The target is Excinuclease ABC subunit A from Gammaproteobacteria.

Target sequence: MKLTQLFASLMVAGALTACAQNGADMKKAMEMKSSEPTFETAAYFCDVKGKKNQVVSATYTFVNGKADSATVTINRQVVGHEMKLDSTYQDGVRFVEGNKVWSLDNGFAASTVGTTAAVMFTDNNKILAKNCTNAK

Starting minibinder sequence: SPADETPEERAAYLREIELLLKDIRELRRQINKSPKARASKVYQAAVAEVEALREKVAREGASKESMLKFVKIKHLLSTLLYRAEKAAQ

The two are predicted to dock like this:
């Protein structure tokens, strides 16, 4: 049933206002195109090991407009590899890899990666970076 | 702002950019070994941005802003390489 609907789809991709252009491929094209991940990278200045303004970088992937993963580096050392979005977390946005957590401020989304602050990076509840401002 | 940066700060940013470019060259060499990664739109856009930024730095000098842009591109390329290597497993 789902595959049948996928192939019998509506025309909105690239020609949204031209939804009138029907093709058996429209719904399929939208669904297939949106499965490709997109990438956004942010740099932050954080407190690390008691020092202010230390550089943290994160590259995020988004699938279908939703955050999917984060790769996080503190002062040139990768501390999290493709940490997965915690879809059960309701008090903001966080990415998790085992005991590691990267927490973003409320309002984090694909369109706000370049401005949203981060809260902290923890590993087994030890804070490795905190008070992160977006370096824009 | 660039206008507030001292000559010493600009020299330090240039040195950091040169180190970042060395790292970026190695990341590109490794990514180019993967036909799929090499052909990706995100990778090709990152490569074009590196060249545009290099030209801007040569024309206008280094700044904190340009250094941070290279930091972001290096991090993106590192992520792309990791993904390409993981996909090859």
């Amino acid at each position: 049933m789902k595959l049948t609907q996928l192939f019998a789809s509506l025309m909105v991709a690239g020609a949204l206002t031209a939804c009138a252009q029907n093709g058996a491929d429209m719904k399929k094209a939208m669904e297939m195109k949106s499965s490709e991940p997109t990438f956004e990278t942010a740099a932050y200045f954080c407190d690390v090991k008691g020092k202010k303004n230390q550089v943290v970088s994160a590259t995020y992937t988004f699938v279908n407009g939703k955050a999917d993963s984060a790769t996080v580096t503190i002062n040139r050392q990768v501390v999290g590899h493709e940490m997965k979005l915690d879809s059960t977390y309701q008090d903001g946005v966080r990415f998790v890899e085992g005991n590691k957590v990267w927490s973003l401020d409320n309002g984090f989304a694909a369109s706000t990666v370049g401005t949203t602050a981060a809260v902290m990076f923890t590993d087994n509840n030890k804070i490795l970076a905190k008070n992160c401002t977006n370096a824009k | 702002s660039p206008a507030d940066e001292t000559p010493e700060e600009r020299a330090a940013y240039l040195r950091e950019i040169e180190l970042l470019l060395k790292d970026i060259r190695e990341l590109r060499r490794q990514i180019n070994k993967s036909p799929k990664a090499r052909a990706s739109k995100v990778y090709q856009a990152a490569v074009a941005e590196v060249e545009a930024l290099r030209e801007k730095v040569a024309r206008e000098g280094a700044s904190k802003e340009s250094m941070l842009k290279f930091v972001k591109i290096k991090h993106l390329l590192s992520t792309l390489l990791y993904r390409a290597e993981k996909a090859a497993q």

All structures and binding effects described here are computed predictions rather than measurements.

## Variant 1: R28I+K64Q

R28I+K64Q ranks higher than the starting design. Binder position 28, on helix 1, has no stable target contact with either side chain. On helix 4, K64 rests against target F45, whereas Q64 only grazes it, and the binder shifts. These contacts do not explain the gain, and neither mutation can be credited alone. Both carry forward in the current lead.

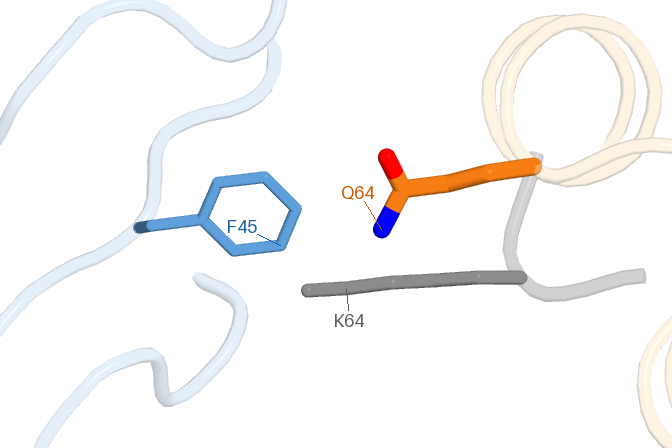
K64Q beside target F45, with the old side chain in gray, the new one in orange and the target in blue. The close-ups each come from a single predicted structure, whose polar contacts are dashed; the discussion ignores those that don't recur across predictions.

## Variant 2: K72Y

K72Y is predicted to weaken binding greatly. The binder's helix 4 lysine lies against target T41 and A43 and hydrogen-bonds to the backbone of target K136. Tyrosine instead meets target F7, F39 and T59 in a different binding arrangement, suggesting that its ring fits the original site poorly.

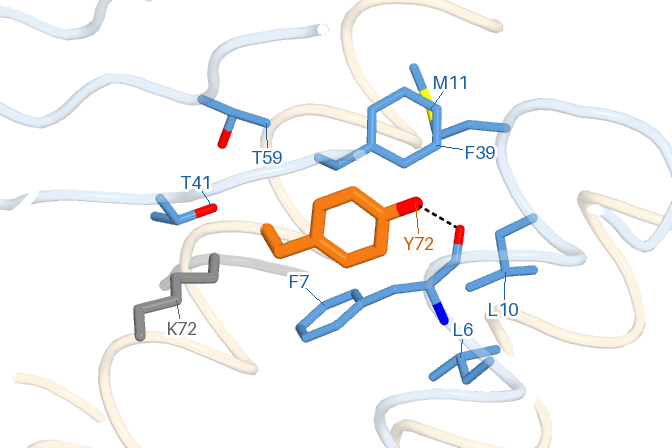
K72Y with target F7, F39, T41 and T59.

## Variant 3: V42L

V42L comes out far behind the current lead in the prediction. Both side chains reach target F39 from helix 3, but the binder moves with leucine. The larger residue may crowd a contact that valine already fills.

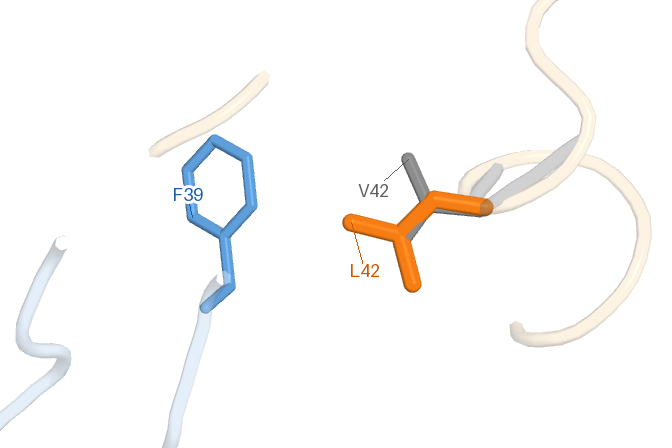
V42L beside target F39, with the old binder superimposed on the new pose.

## Variant 4: A46L

A46L ranks much lower. This helix 3 alanine has no consistent target contact, and the variant cannot be placed reliably. There may be too little room for leucine, though the contacts cannot establish that.

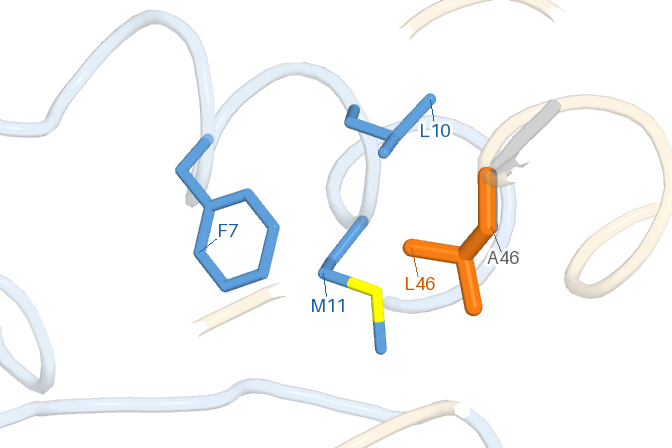
A46L superimposed on the earlier design's pose, near target F7, L10 and M11.

## Variant 5: K72L+L80I

K72L+L80I is expected to be a much weaker binder. Leucine cannot make the lysine's hydrogen bond to target K136, while isoleucine reshapes a helix 4 side chain that touches target F39. The binding arrangement becomes uncertain, and this variant cannot separate the two effects.

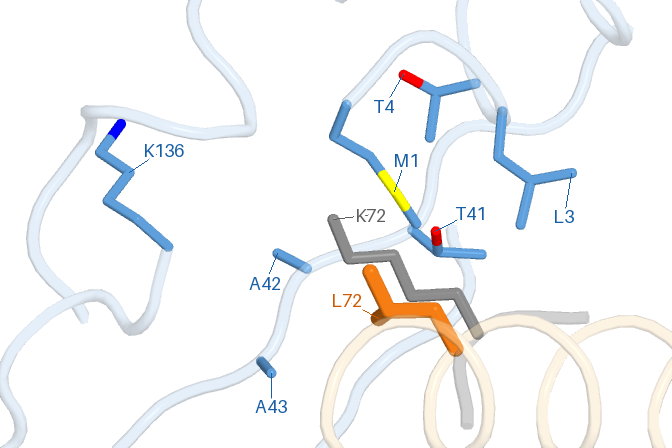
K72L with target T41, A42, A43 and K136.

## Variant 6: H75F

With H75F, predicted binding weakens sharply. On helix 4, histidine sits against target strand residues S57, A58, T59 and T71, hydrogen-bonding to the S57 backbone and to T59 and T73. Phenylalanine yields no dependable placement, plausibly because its ring cannot satisfy these polar partners.

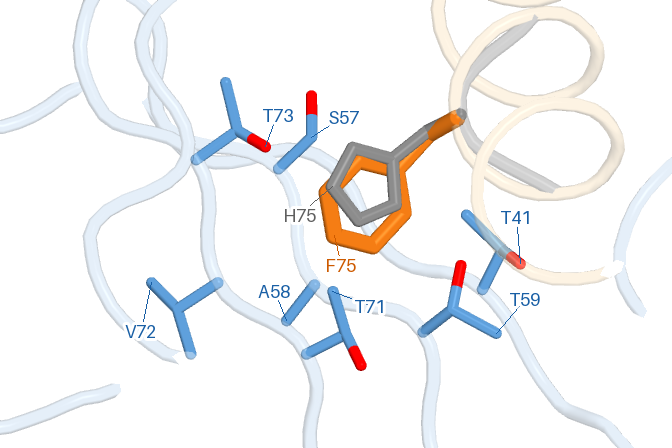
H75F superimposed on the earlier design's pose, with target S57, A58, T59, T71 and T73.

## Variant 7: L76Q

L76Q ranks far lower than the current lead. Glutamine keeps this helix 4 position in contact with target F39 and adds a hydrogen bond to target T41 as the binder shifts. The new bond apparently cannot compensate for losing a nonpolar side chain beside the aromatic ring.

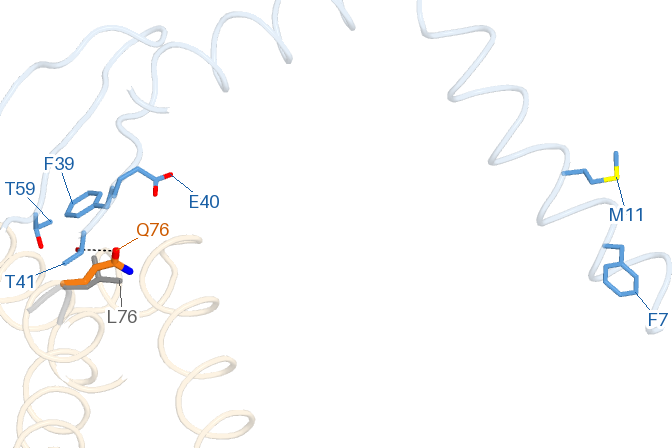
L76Q with target F39, T41 and T59.

## Variant 8: K69I

K69I comes out behind in the prediction. Neither residue at this helix 4 position holds a lasting target contact, although the binder repositions. The contacts leave the loss unexplained.

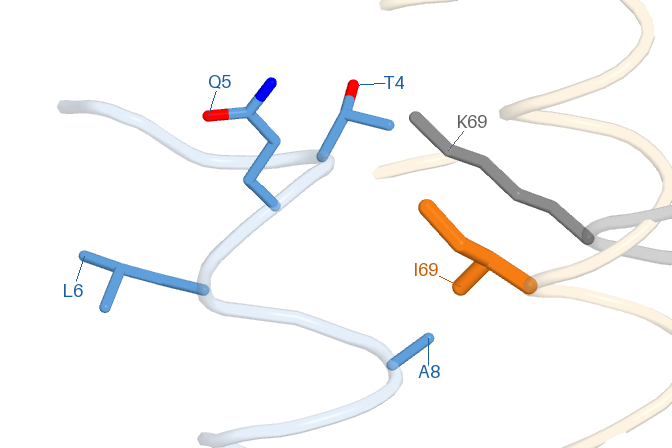
K69I near target T4, Q5, L6 and A8.

## Variant 9: K72N

K72N is predicted to weaken binding substantially, and its placement on the target is unreliable. Short, polar asparagine probably cannot replace the hydrocarbon stretch that lysine lays against target T41 and A43.

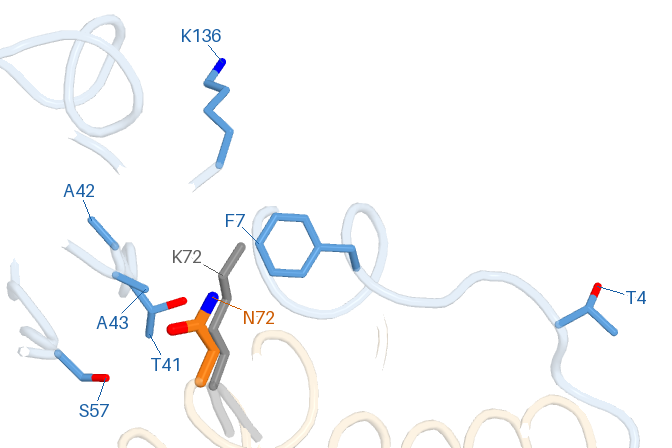
K72N with target T41, A42, A43 and K136.

## Variant 10: K69E

K69E ranks about level with the current lead and is not kept. The binder shifts, but position 69 still has no persistent target partner. Since charge reversal is tolerated and isoleucine ranks lower, polarity may matter more here than the sign of the charge.

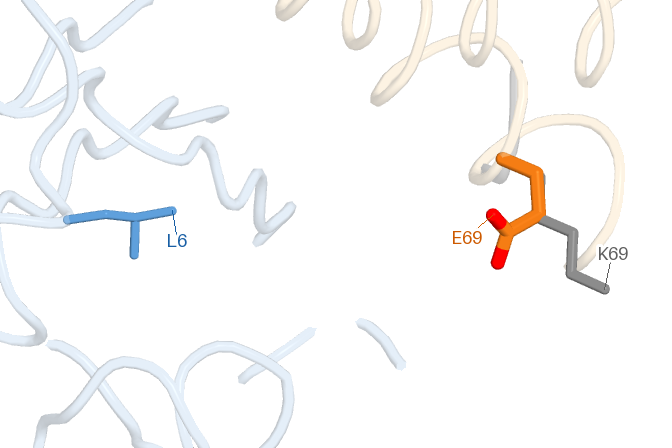
K69E near target L6.

## Variant 11: Y82T+R83E

Y82T+R83E falls far behind in the prediction. On helix 4, binder Y82 leans on target H81 and E82, while binder R83 touches target F39 and forms a salt bridge with target E82. The variant has no trustworthy placement. Losing the ring and bringing like charges together could each contribute.

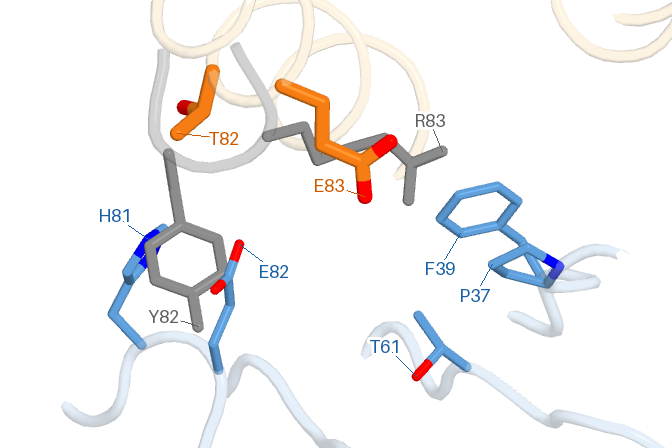
Y82T+R83E with target F39, H81 and E82.

## Variant 12: I31T

I31T is predicted to strengthen binding. Neither side chain at this helix 1 position steadily engages the target, so direct contacts offer no explanation, although the binder settles a little differently. I31T joins R28I+K64Q in the current lead.

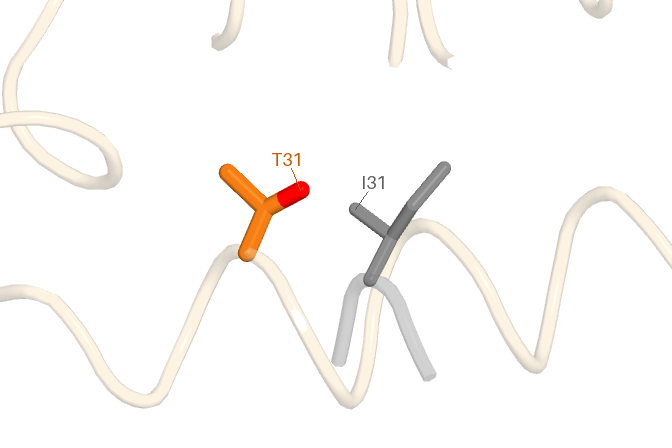
I31T, with no target residue close enough to be drawn.

## Variant 13: H75N

H75N comes out ahead in the prediction and enters the current lead. Asparagine keeps histidine's hydrogen bonds to target T59, its backbone and T73. It bonds to the target S57 side chain in place of that residue's backbone and gives up contact with target T71.

Elsewhere, binder L19 and L20 now meet target R76, and binder Q64 settles against target F45. A smaller polar residue may let the binder seat more closely while preserving the hydrogen-bond network.

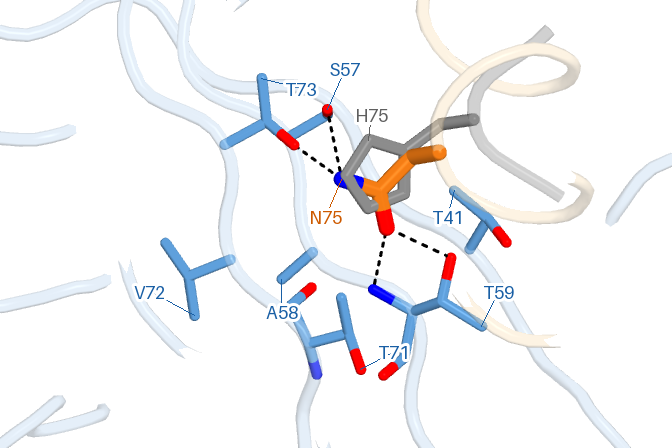
H75N with target S57, A58, T59, T71 and T73.

## Variant 14: L76N

L76N is expected to be a weaker binder. Its backbone hydrogen bond to target T59 survives, but binder positions 76 and 42 both lose target F39. Binder N75 also loses its bond to target S57 and its contact with target A58. Together with L76Q, this suggests that position 76 needs a hydrophobic side chain.

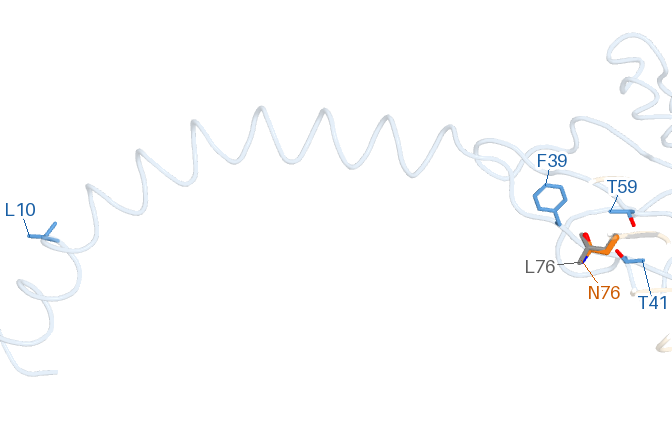
L76N with target L10, F39, T41 and T59.

## Variant 15: A45G+E49D

A45G+E49D leaves the ranking essentially unchanged and is not carried forward. Neither helix 3 position has a stable target contact before or after. Binder N75 loses its interactions with target S57 and A58 here too, so those losses alone probably do not explain the L76N result.

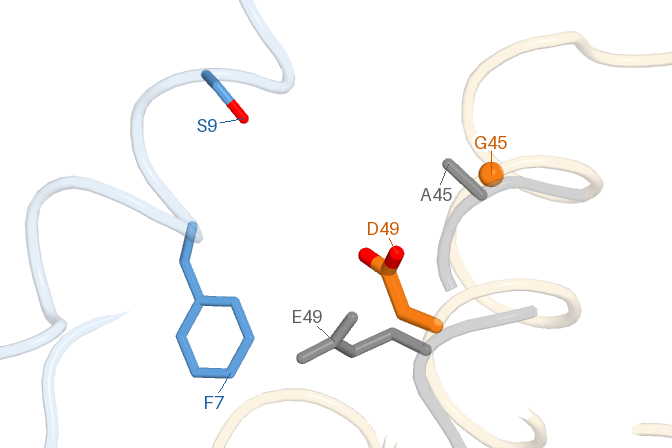
A45G+E49D near target F7 and S9.

## Variant 16: N75D

N75D comes out roughly even in the prediction, so the current lead keeps asparagine. Aspartate preserves the hydrogen bonds to target S57, T59 and T73, and binder T79 gains one to target T71. Compact shape and the ability to accept hydrogen bonds seem to matter more than neutrality.

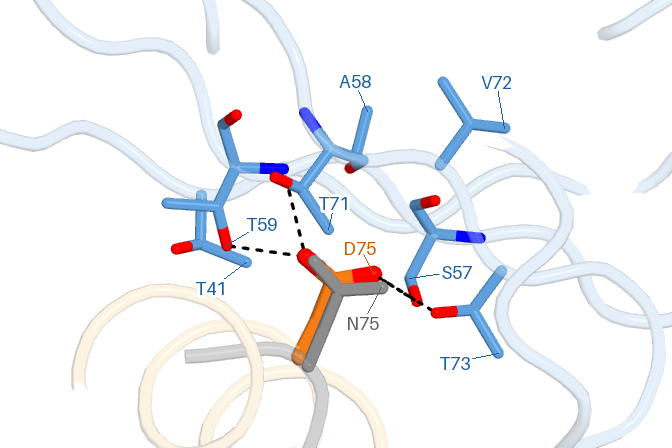
N75D with target S57, A58, T59, T71 and T73.

## Variant 17: K72L

K72L ranks about the same as the current lead and is not adopted. Leucine retains contact with target T41, A42 and A43 but loses target F7 and the bond to the target K136 backbone. The binder shifts, and its T79 gains a hydrogen bond to target T71.

Aliphatic packing may therefore be lysine's main contribution. The result also casts suspicion on L80I in variant 5, although the current lead has changed since then.

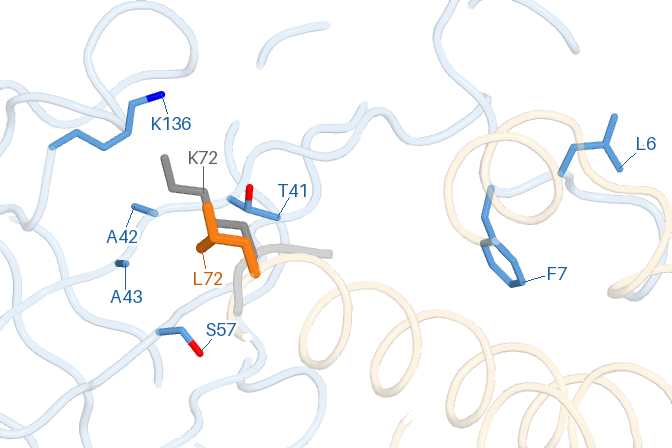
K72L with target F7, T41, A42, A43 and K136.

## Variant 18: L68Y+T79S

L68Y+T79S is predicted to weaken binding greatly. On helix 4, tyrosine keeps leucine's partners, target F45 and A135. Serine retains target T59, trades target F39 for T71 and hydrogen-bonds to target E82, while binder N75 loses its bond to target S57. Extra bulk at binder position 68 or reduced packing on target F39 could be responsible, but neither mutation is tested alone.

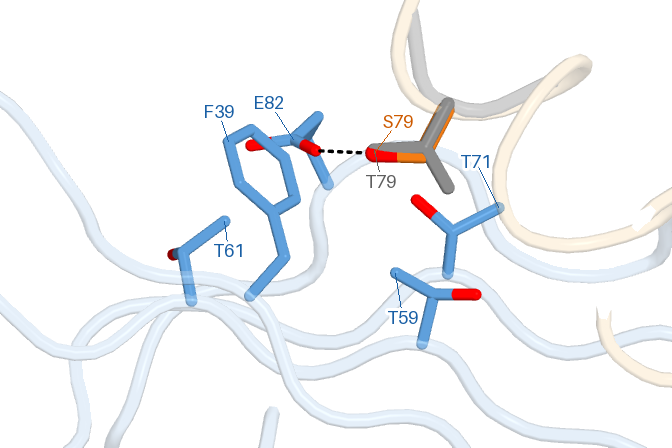
T79S with target F39, T59, T61, T71 and E82.

## The final design

The best design carries R28I+I31T+K64Q+H75N. It ranks far higher than the start, and its interface is predicted with confidence.

Final sequence: SPADETPEERAAYLREIELLLKDIRELIRQTNKSPKARASKVYQAAVAEVEALREKVAREGASQESMLKFVKIKNLLSTLLYRAEKAAQ

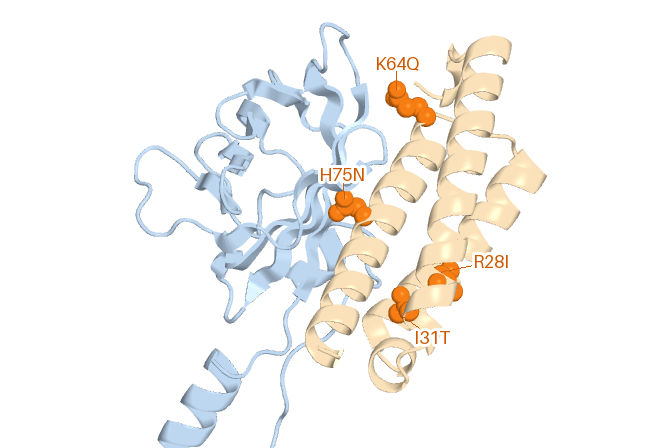
The final complex, with the target in pale blue, the binder in pale orange and side chains that differ from the start as orange spheres.

## What this target wants

The predictions favor a binder whose helix 4 lies across the target's strands, with a compact hydrogen-bonding residue at position 75 facing target S57, T59 and T73. Asparagine and aspartate do about equally well, histidine less well and phenylalanine poorly.

Around target F39, they favor retaining binder V42, L76, T79 and L80, and avoiding extra bulk at 42 or polar amides at 76. Binder position 72 suits lysine or leucine against target T41 to A43, whereas tyrosine and asparagine fare badly.

At the edges, the best model places binder L68 on target F45 and A135, binder Y82 on target H81, and positive binder R83 against target E82. Target R76 meets binder L19 and L20 and the acidic E16 and D23. These preferences are less certain, because binder positions 68, 79, 80, 82 and 83 change only in pairs and those helix 1 contacts are never mutated. Overall, the predictions favor preserving snug nonpolar packing and matched charges, since an added hydrogen bond need not make up for disturbing them.